# Substitutions in a minibinder against an Aspergillaceae A/B barrel protein

The binder covered a face of β-strands and neighbouring loops on its target, a stress-response A/B barrel domain-containing protein from Aspergillaceae. This surface mixed hydrophobic side chains with glutamines and arginines, and the 63-residue binder laid three helices against it.

Target sequence: MPITHLVLFQFKSDVNPDTVNGACARMLALKDTCLHPASRQPYIRASSGGVDNSIEGIQFPTVGDRDYYVREDPAHQAFIRSLDGLIEKAQVQTLFPRAKAG

Starting binder: NEELERLKRERKEAEEALSDLLGDDPEQRERAAKSPEYRAAIRELSRIQNKVWALERIIKEQQ

Predicted structure:
């Protein structure tokens, strides 16, 4: 069952635009750098977001892939560490597929 | 706080709209996630979330 992992965050007001752009570029690069431990292949199906909104929507094929991303993936962990001191607020949401559109 | 609850309902509606754009088919989800409609839905969700954060700060400061 595919899921969407949303991360919404607000950069601190004193972070310059070049630093914000760099962080967003590193965020979008995770699709290519996060590798599944068994297959050693990328497992993120899609990643999209915008610098002006500080939001990332990550499409995972399974809940297990999202759990690995959050808990163990070394590229994700390195990315989170690179944000240290830059973030004012963060919110994480998980969206499951709707069974039927009304 | 009634306004905070209203914003959270609006956020949930925006999340549902984003879920509807994606659907449940893996290939459709990948294509939809690159669409201008998805980017607009993401921007709207972010706008609402920033309002929630601002209001939560005001409420906290009133304590």

All structures and effects came from computation, not from experiment. Each mutant was built on and compared with the reference, the best design up to that point. Substitutions always refer to the binder.

## 1. N50Q

Asn50, in the third helix, hydrogen-bonded to target Gln10. The predicted verdict on N50Q was an equivalent binder, and the reference stood. Gln50 kept that bond and reached the backbone of target Phe9, but contacts with target Phe96 and Gln91 lapsed elsewhere, perhaps cancelling the gain.

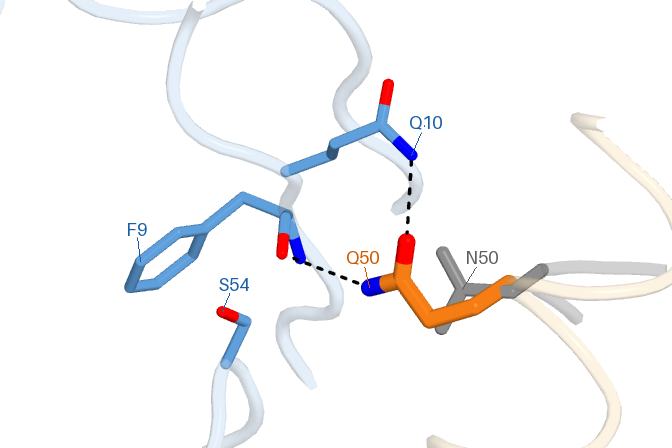
N50Q near target Phe9, Gln10 and Ser54, with the old side chain gray, the new one orange and target residues blue. In every panel, a dashed line is a polar contact in that particular model; a bond that most other predictions lack is treated as absent in the text.

## 2. P26L+I42L

Pro26, in the second helix, had no consistent target contact, while Ile42, in the third, rested on target Ile55. Predicted binding improved, and the pair entered the reference. Leu26 packed against target Pro2, Arg45 and Pro61, and Leu42 stayed on Ile55. The new hydrophobic contact was a plausible cause, though neither substitution was tested alone.

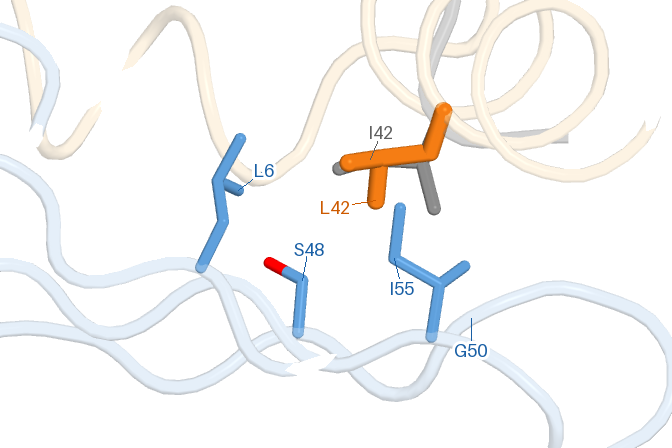
I42L near target Leu6, Ser48, Gly50 and Ile55.

## 3. S19T

Ser19, in the first helix, lay against target Arg98. Under S19T the modelled interface became stronger, and the substitution was kept. Thr19 touched the same arginine and no new contacts appeared, leaving the gain unexplained.

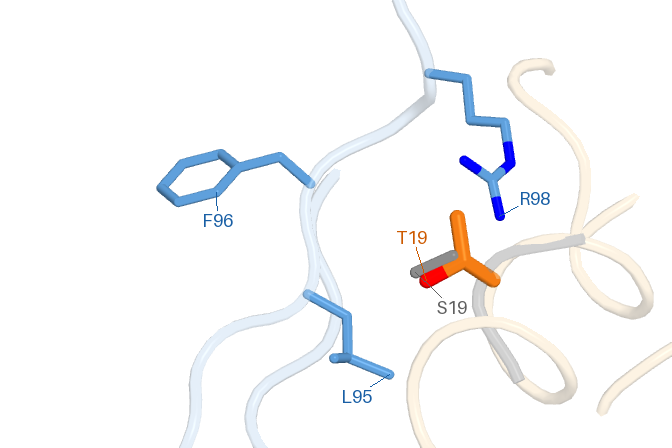
S19T near target Leu95, Phe96 and Arg98.

## 4. E30V

Glu30, in the second helix, packed against target Arg45 and formed a salt bridge with it. The predicted effect of E30V was stronger binding, and it was carried forward. Val30 kept the packing while binder Glu27 took over the salt bridge, which probably made the charge at position 30 dispensable. Binder Asp24 and Arg29 also gained hydrogen bonds to the backbone of target Arg98 and Leu95, respectively.

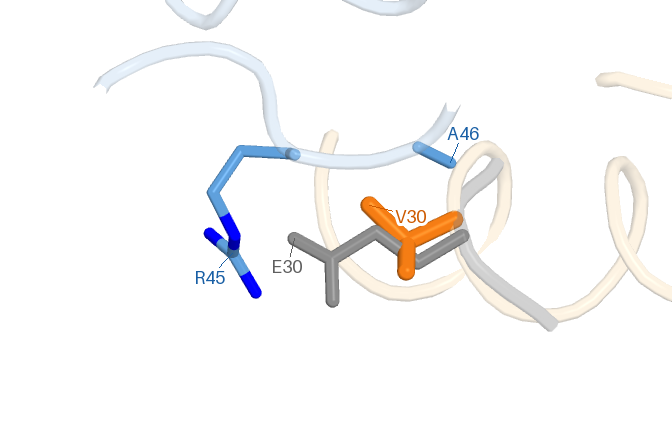
E30V near target Arg45 and Ala46.

## 5. R43W

Arg43, in the third helix, formed a salt bridge with target Asp52. The predicted verdict was a severely impaired binder, and R43W was dropped. The mutant could not be placed reliably on the target. A bulky, uncharged ring may have been a poor fit beside this acidic residue.

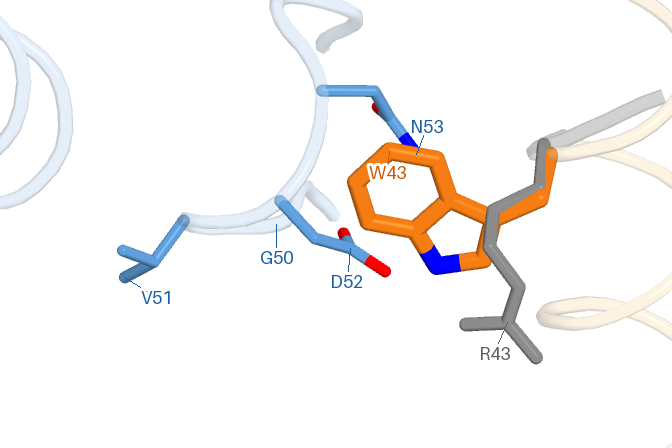
R43W laid onto the earlier design's pose, near target Gly50, Val51, Asp52 and Asn53.

## 6. S46A

Ser46, in the third helix, touched target Asn53 and Ile55. Predicted binding was essentially unaffected by S46A, so serine stayed. Alanine made the same contacts, suggesting that the hydroxyl contributed little.

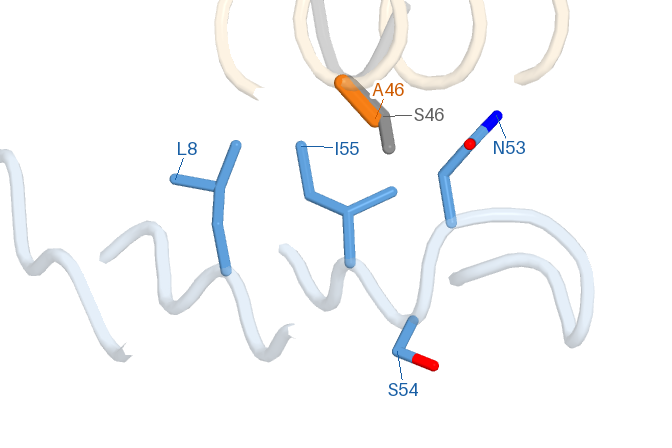
S46A near target Leu8, Asn53, Ser54 and Ile55.

## 7. E15T

Glu15, in the first helix, only grazed target Gln93 and Leu95. Under E15T the modelled interface was neither stronger nor weaker, and the reference stood. Threonine brushed the same residues, so little seemed to depend on this side chain.

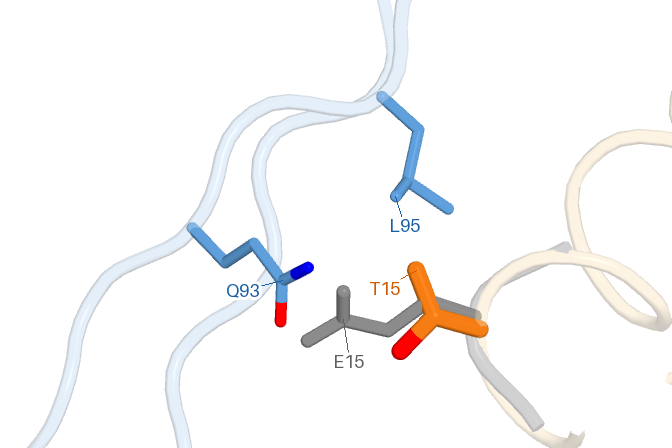
E15T near target Gln93 and Leu95.

## 8. L42H

Leu42 sat against target Ser48 and Ile55. The computed effect of L42H was much weaker binding, and it was discarded. No dependable arrangement of the complex emerged. This site had accepted both isoleucine and leucine, and probably penalized burial of a polar ring.

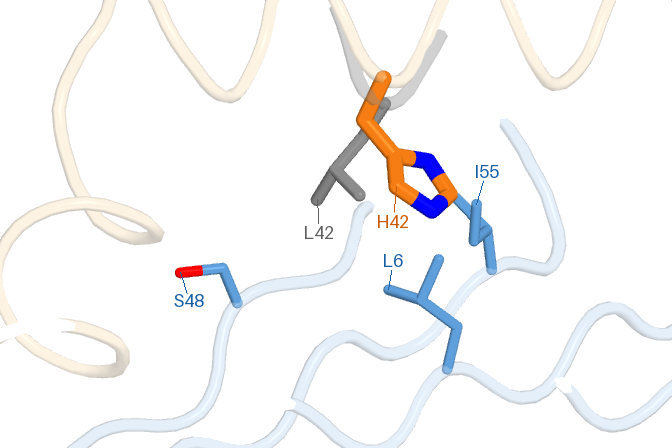
L42H laid onto the earlier design's pose, near target Leu6, Ser48 and Ile55.

## 9. R29H+A33L

In the second helix, Arg29 touched target Pro2 and hydrogen-bonded to target Thr4 and the Leu95 backbone. Ala33 lay on target Gln59, with its backbone bonded to target Ser48. The predicted verdict was a greatly impaired binder, and neither substitution was kept. The binding position became uncertain. Histidine may have been too short for arginine's bonds, or leucine too large for alanine's space; the pair could not distinguish these.

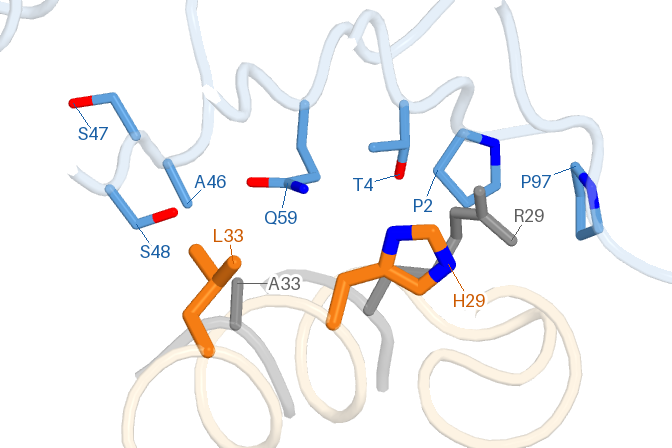
R29H+A33L near target Pro2, Thr4, Ala46, Ser47, Ser48, Gln59 and Pro97.

## 10. L22F

Leu22, in the first helix, packed against target Thr4. Predicted binding suffered heavily with L22F, so leucine remained. Phe22 touched both Thr4 and target Gln59, but binder Asp24, Arg29 and Tyr38 each lost a hydrogen bond to the target. The larger ring apparently displaced its polar neighbours.

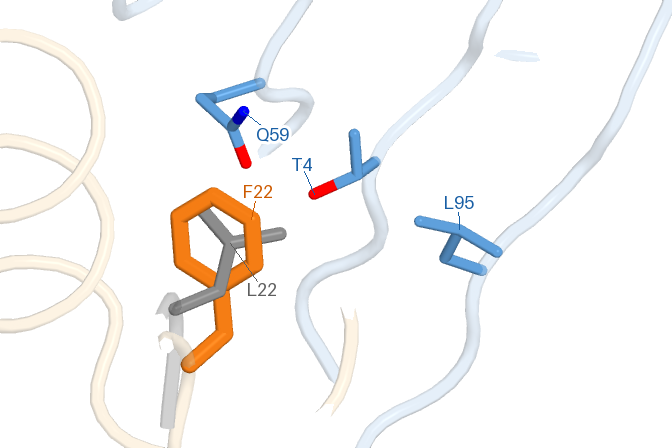
L22F near target Thr4, Gln59 and Leu95.

## 11. N50Q

Asn50 still hydrogen-bonded to target Gln10 in a reference that now carried P26L+I42L+S19T+E30V. Under N50Q the modelled interface became stronger, and the substitution was adopted. Gln50 again bonded to both Gln10 and the target Phe9 backbone. This time binder Gln49 gained a hydrogen bond to target Gln91, although binder Trp53 lost touch with that residue. The contrast with mutant 1 suggested that glutamine's extra reach paid off only in suitable surroundings.

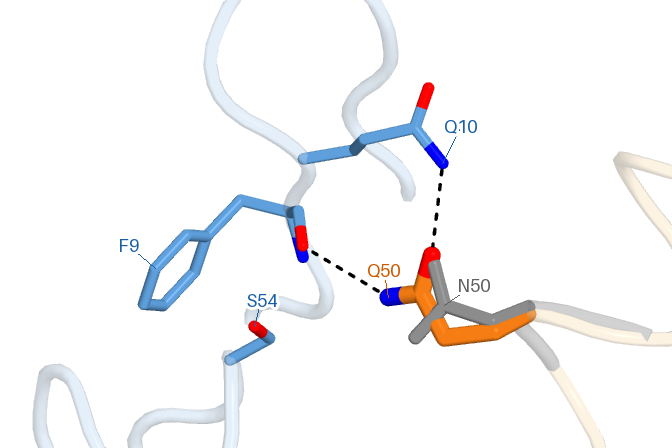
N50Q near target Phe9, Gln10 and Ser54.

## 12. R43K

In this reference, Arg43 had no persistent target contact. The expected effect of R43K was no real change in binding, and arginine stayed. Lysine found no lasting partner either. Taken with R43W, this suggested that a flexible, positively charged side chain suited the position even without a fixed salt bridge.

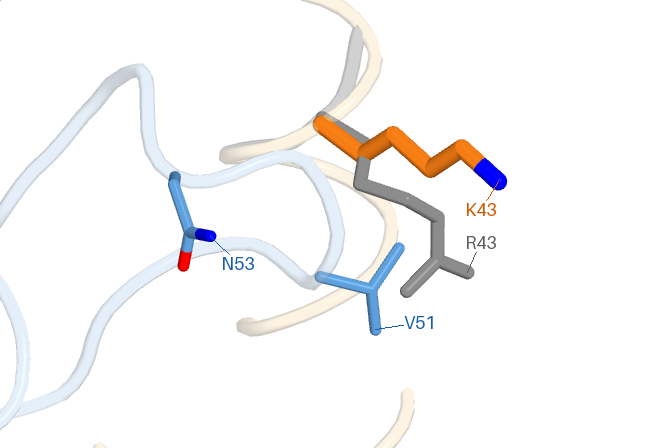
R43K near target Val51 and Asn53.

## 13. L26F+Q50L

Leu26 packed against target Pro2, Arg45 and Pro61, and Gln50 bonded to target Phe9 and Gln10. The predicted verdict was an impaired binder, and the pair was set aside. Phe26 additionally reached target Gln59 and Phe60, whereas Leu50 merely rested on Gln10. Binder Leu45 also lost contact with target Leu8 and Ile55. The missing hydrogen bonds may have outweighed the broader packing, but neither substitution was isolated.

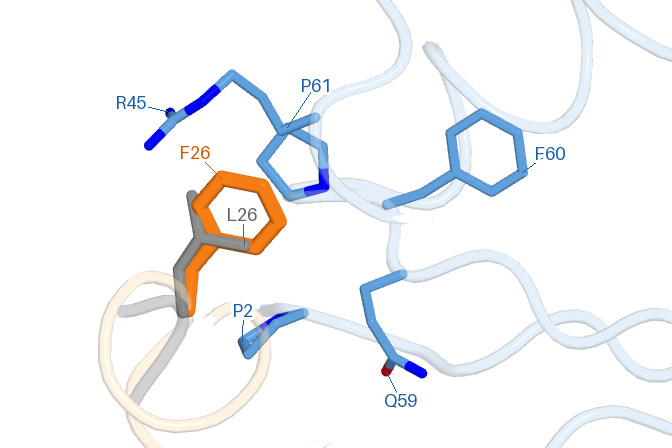
L26F near target Pro2, Arg45, Gln59, Phe60 and Pro61.

## 14. L45P

Binder Leu45, in the third helix, lay on target Leu8 and Ile55. Predicted binding suffered severely, and L45P was rejected. The complex had no trustworthy geometry. Proline lacks a backbone NH and probably distorted the helix while also removing hydrophobic contact.

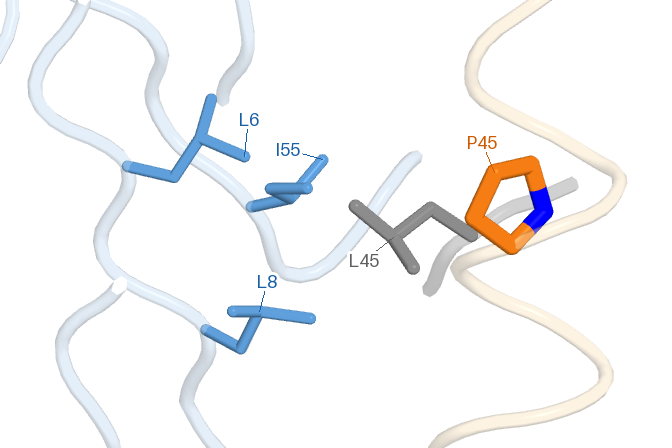
L45P laid onto the earlier design's pose, near target Leu6, Leu8 and Ile55.

## 15. R29E+Q50H

Arg29 touched target Pro2 and bonded to target Thr4 and Leu95, while Gln50 bonded to target Phe9 and Gln10. Under R29E+Q50H the modelled interface became far weaker, and the reference stood. Glu29 retained only the Pro2 contact, and His50 only the Phe9 bond. Glutamate cannot donate a hydrogen bond to a backbone carbonyl as arginine can, though either substitution could have contributed to the decline.

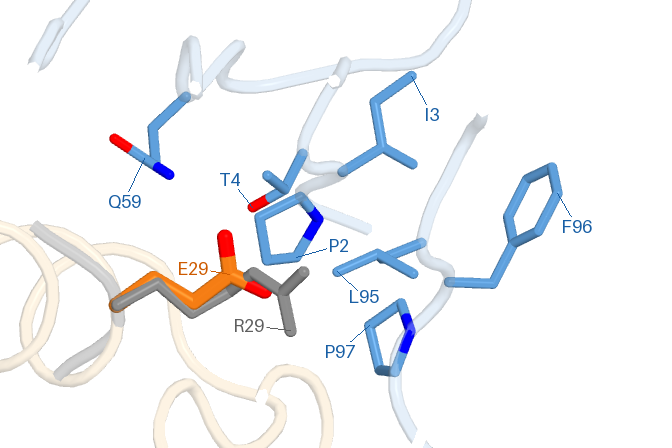
R29E near target Pro2, Ile3, Thr4, Gln59, Leu95, Phe96 and Pro97.

## 16. R11K

Arg11, in the first helix, made only faint contact with target Gln91. With R11K, binding was expected to be about the same, and it was not kept. Lys11 hydrogen-bonded to target Gln91 and Gln93, and binder Glu15 also bonded to Gln93, but binder Gln49 lost its bond to Gln91. Such bonds at the rim, competing with water, probably added little.

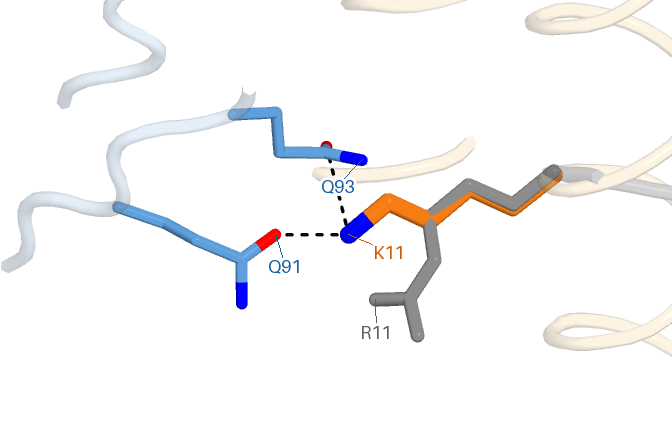
R11K near target Gln91 and Gln93.

## 17. Q50V

Gln50 hydrogen-bonded to target Gln10 and the Phe9 backbone. The predicted verdict was an impaired binder, so glutamine stayed. Val50 made no lasting target contact, and the bond from binder Gln49 to target Gln91 gave way to simple packing. This single substitution supported the inference that position 50 needed a polar group able to reach the strand.

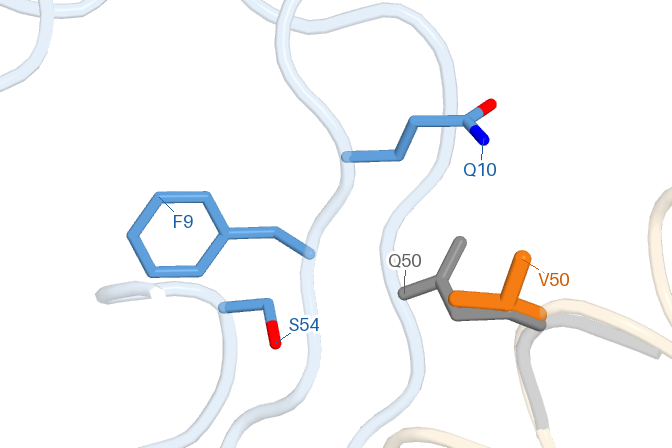
Q50V near target Phe9, Gln10 and Ser54.

## The final design and the target's preferences

The best design was mutant 11, carrying S19T+P26L+E30V+I42L+N50Q. Its interface was modelled with confidence, and it was predicted to bind far better than the starting design.

Final binder: NEELERLKRERKEAEEALTDLLGDDLEQRVRAAKSPEYRAALRELSRIQQKVWALERIIKEQQ

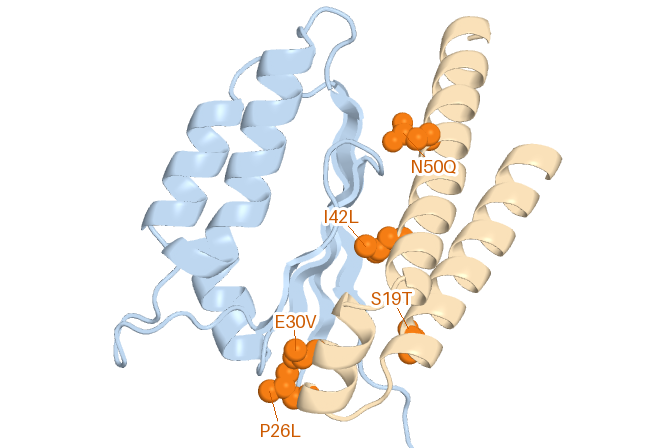
The final complex, with the target pale blue, the binder pale orange and side chains that differ from the start as orange spheres.

The predictions favored aliphatic side chains at the binder's packing positions: Leu22 on target Thr4, Leu42 and Leu45 around target Ile55, and Val30 on target Arg45, with binder Glu27 supplying the salt bridge. Leu26, beside target Pro2 and Pro61, was favored as part of a pair, and threonine was preferred to serine against target Arg98. Binder Trp53 covered the strands around target Leu8 and Ala90 but was never varied.

Among polar positions, the predictions favored Gln50 for bonding to target Phe9 and Gln10. They also supported keeping Arg29 for target Thr4 and Leu95, although it was only replaced in double mutants. Positions 11, 15 and 46 tolerated the modest changes tried, and position 43 accepted lysine. The predictions disfavored bulky aromatics at 22 and 43, a polar ring at 42, proline within the third helix, and a hydrophobic side chain in place of the amide at 50.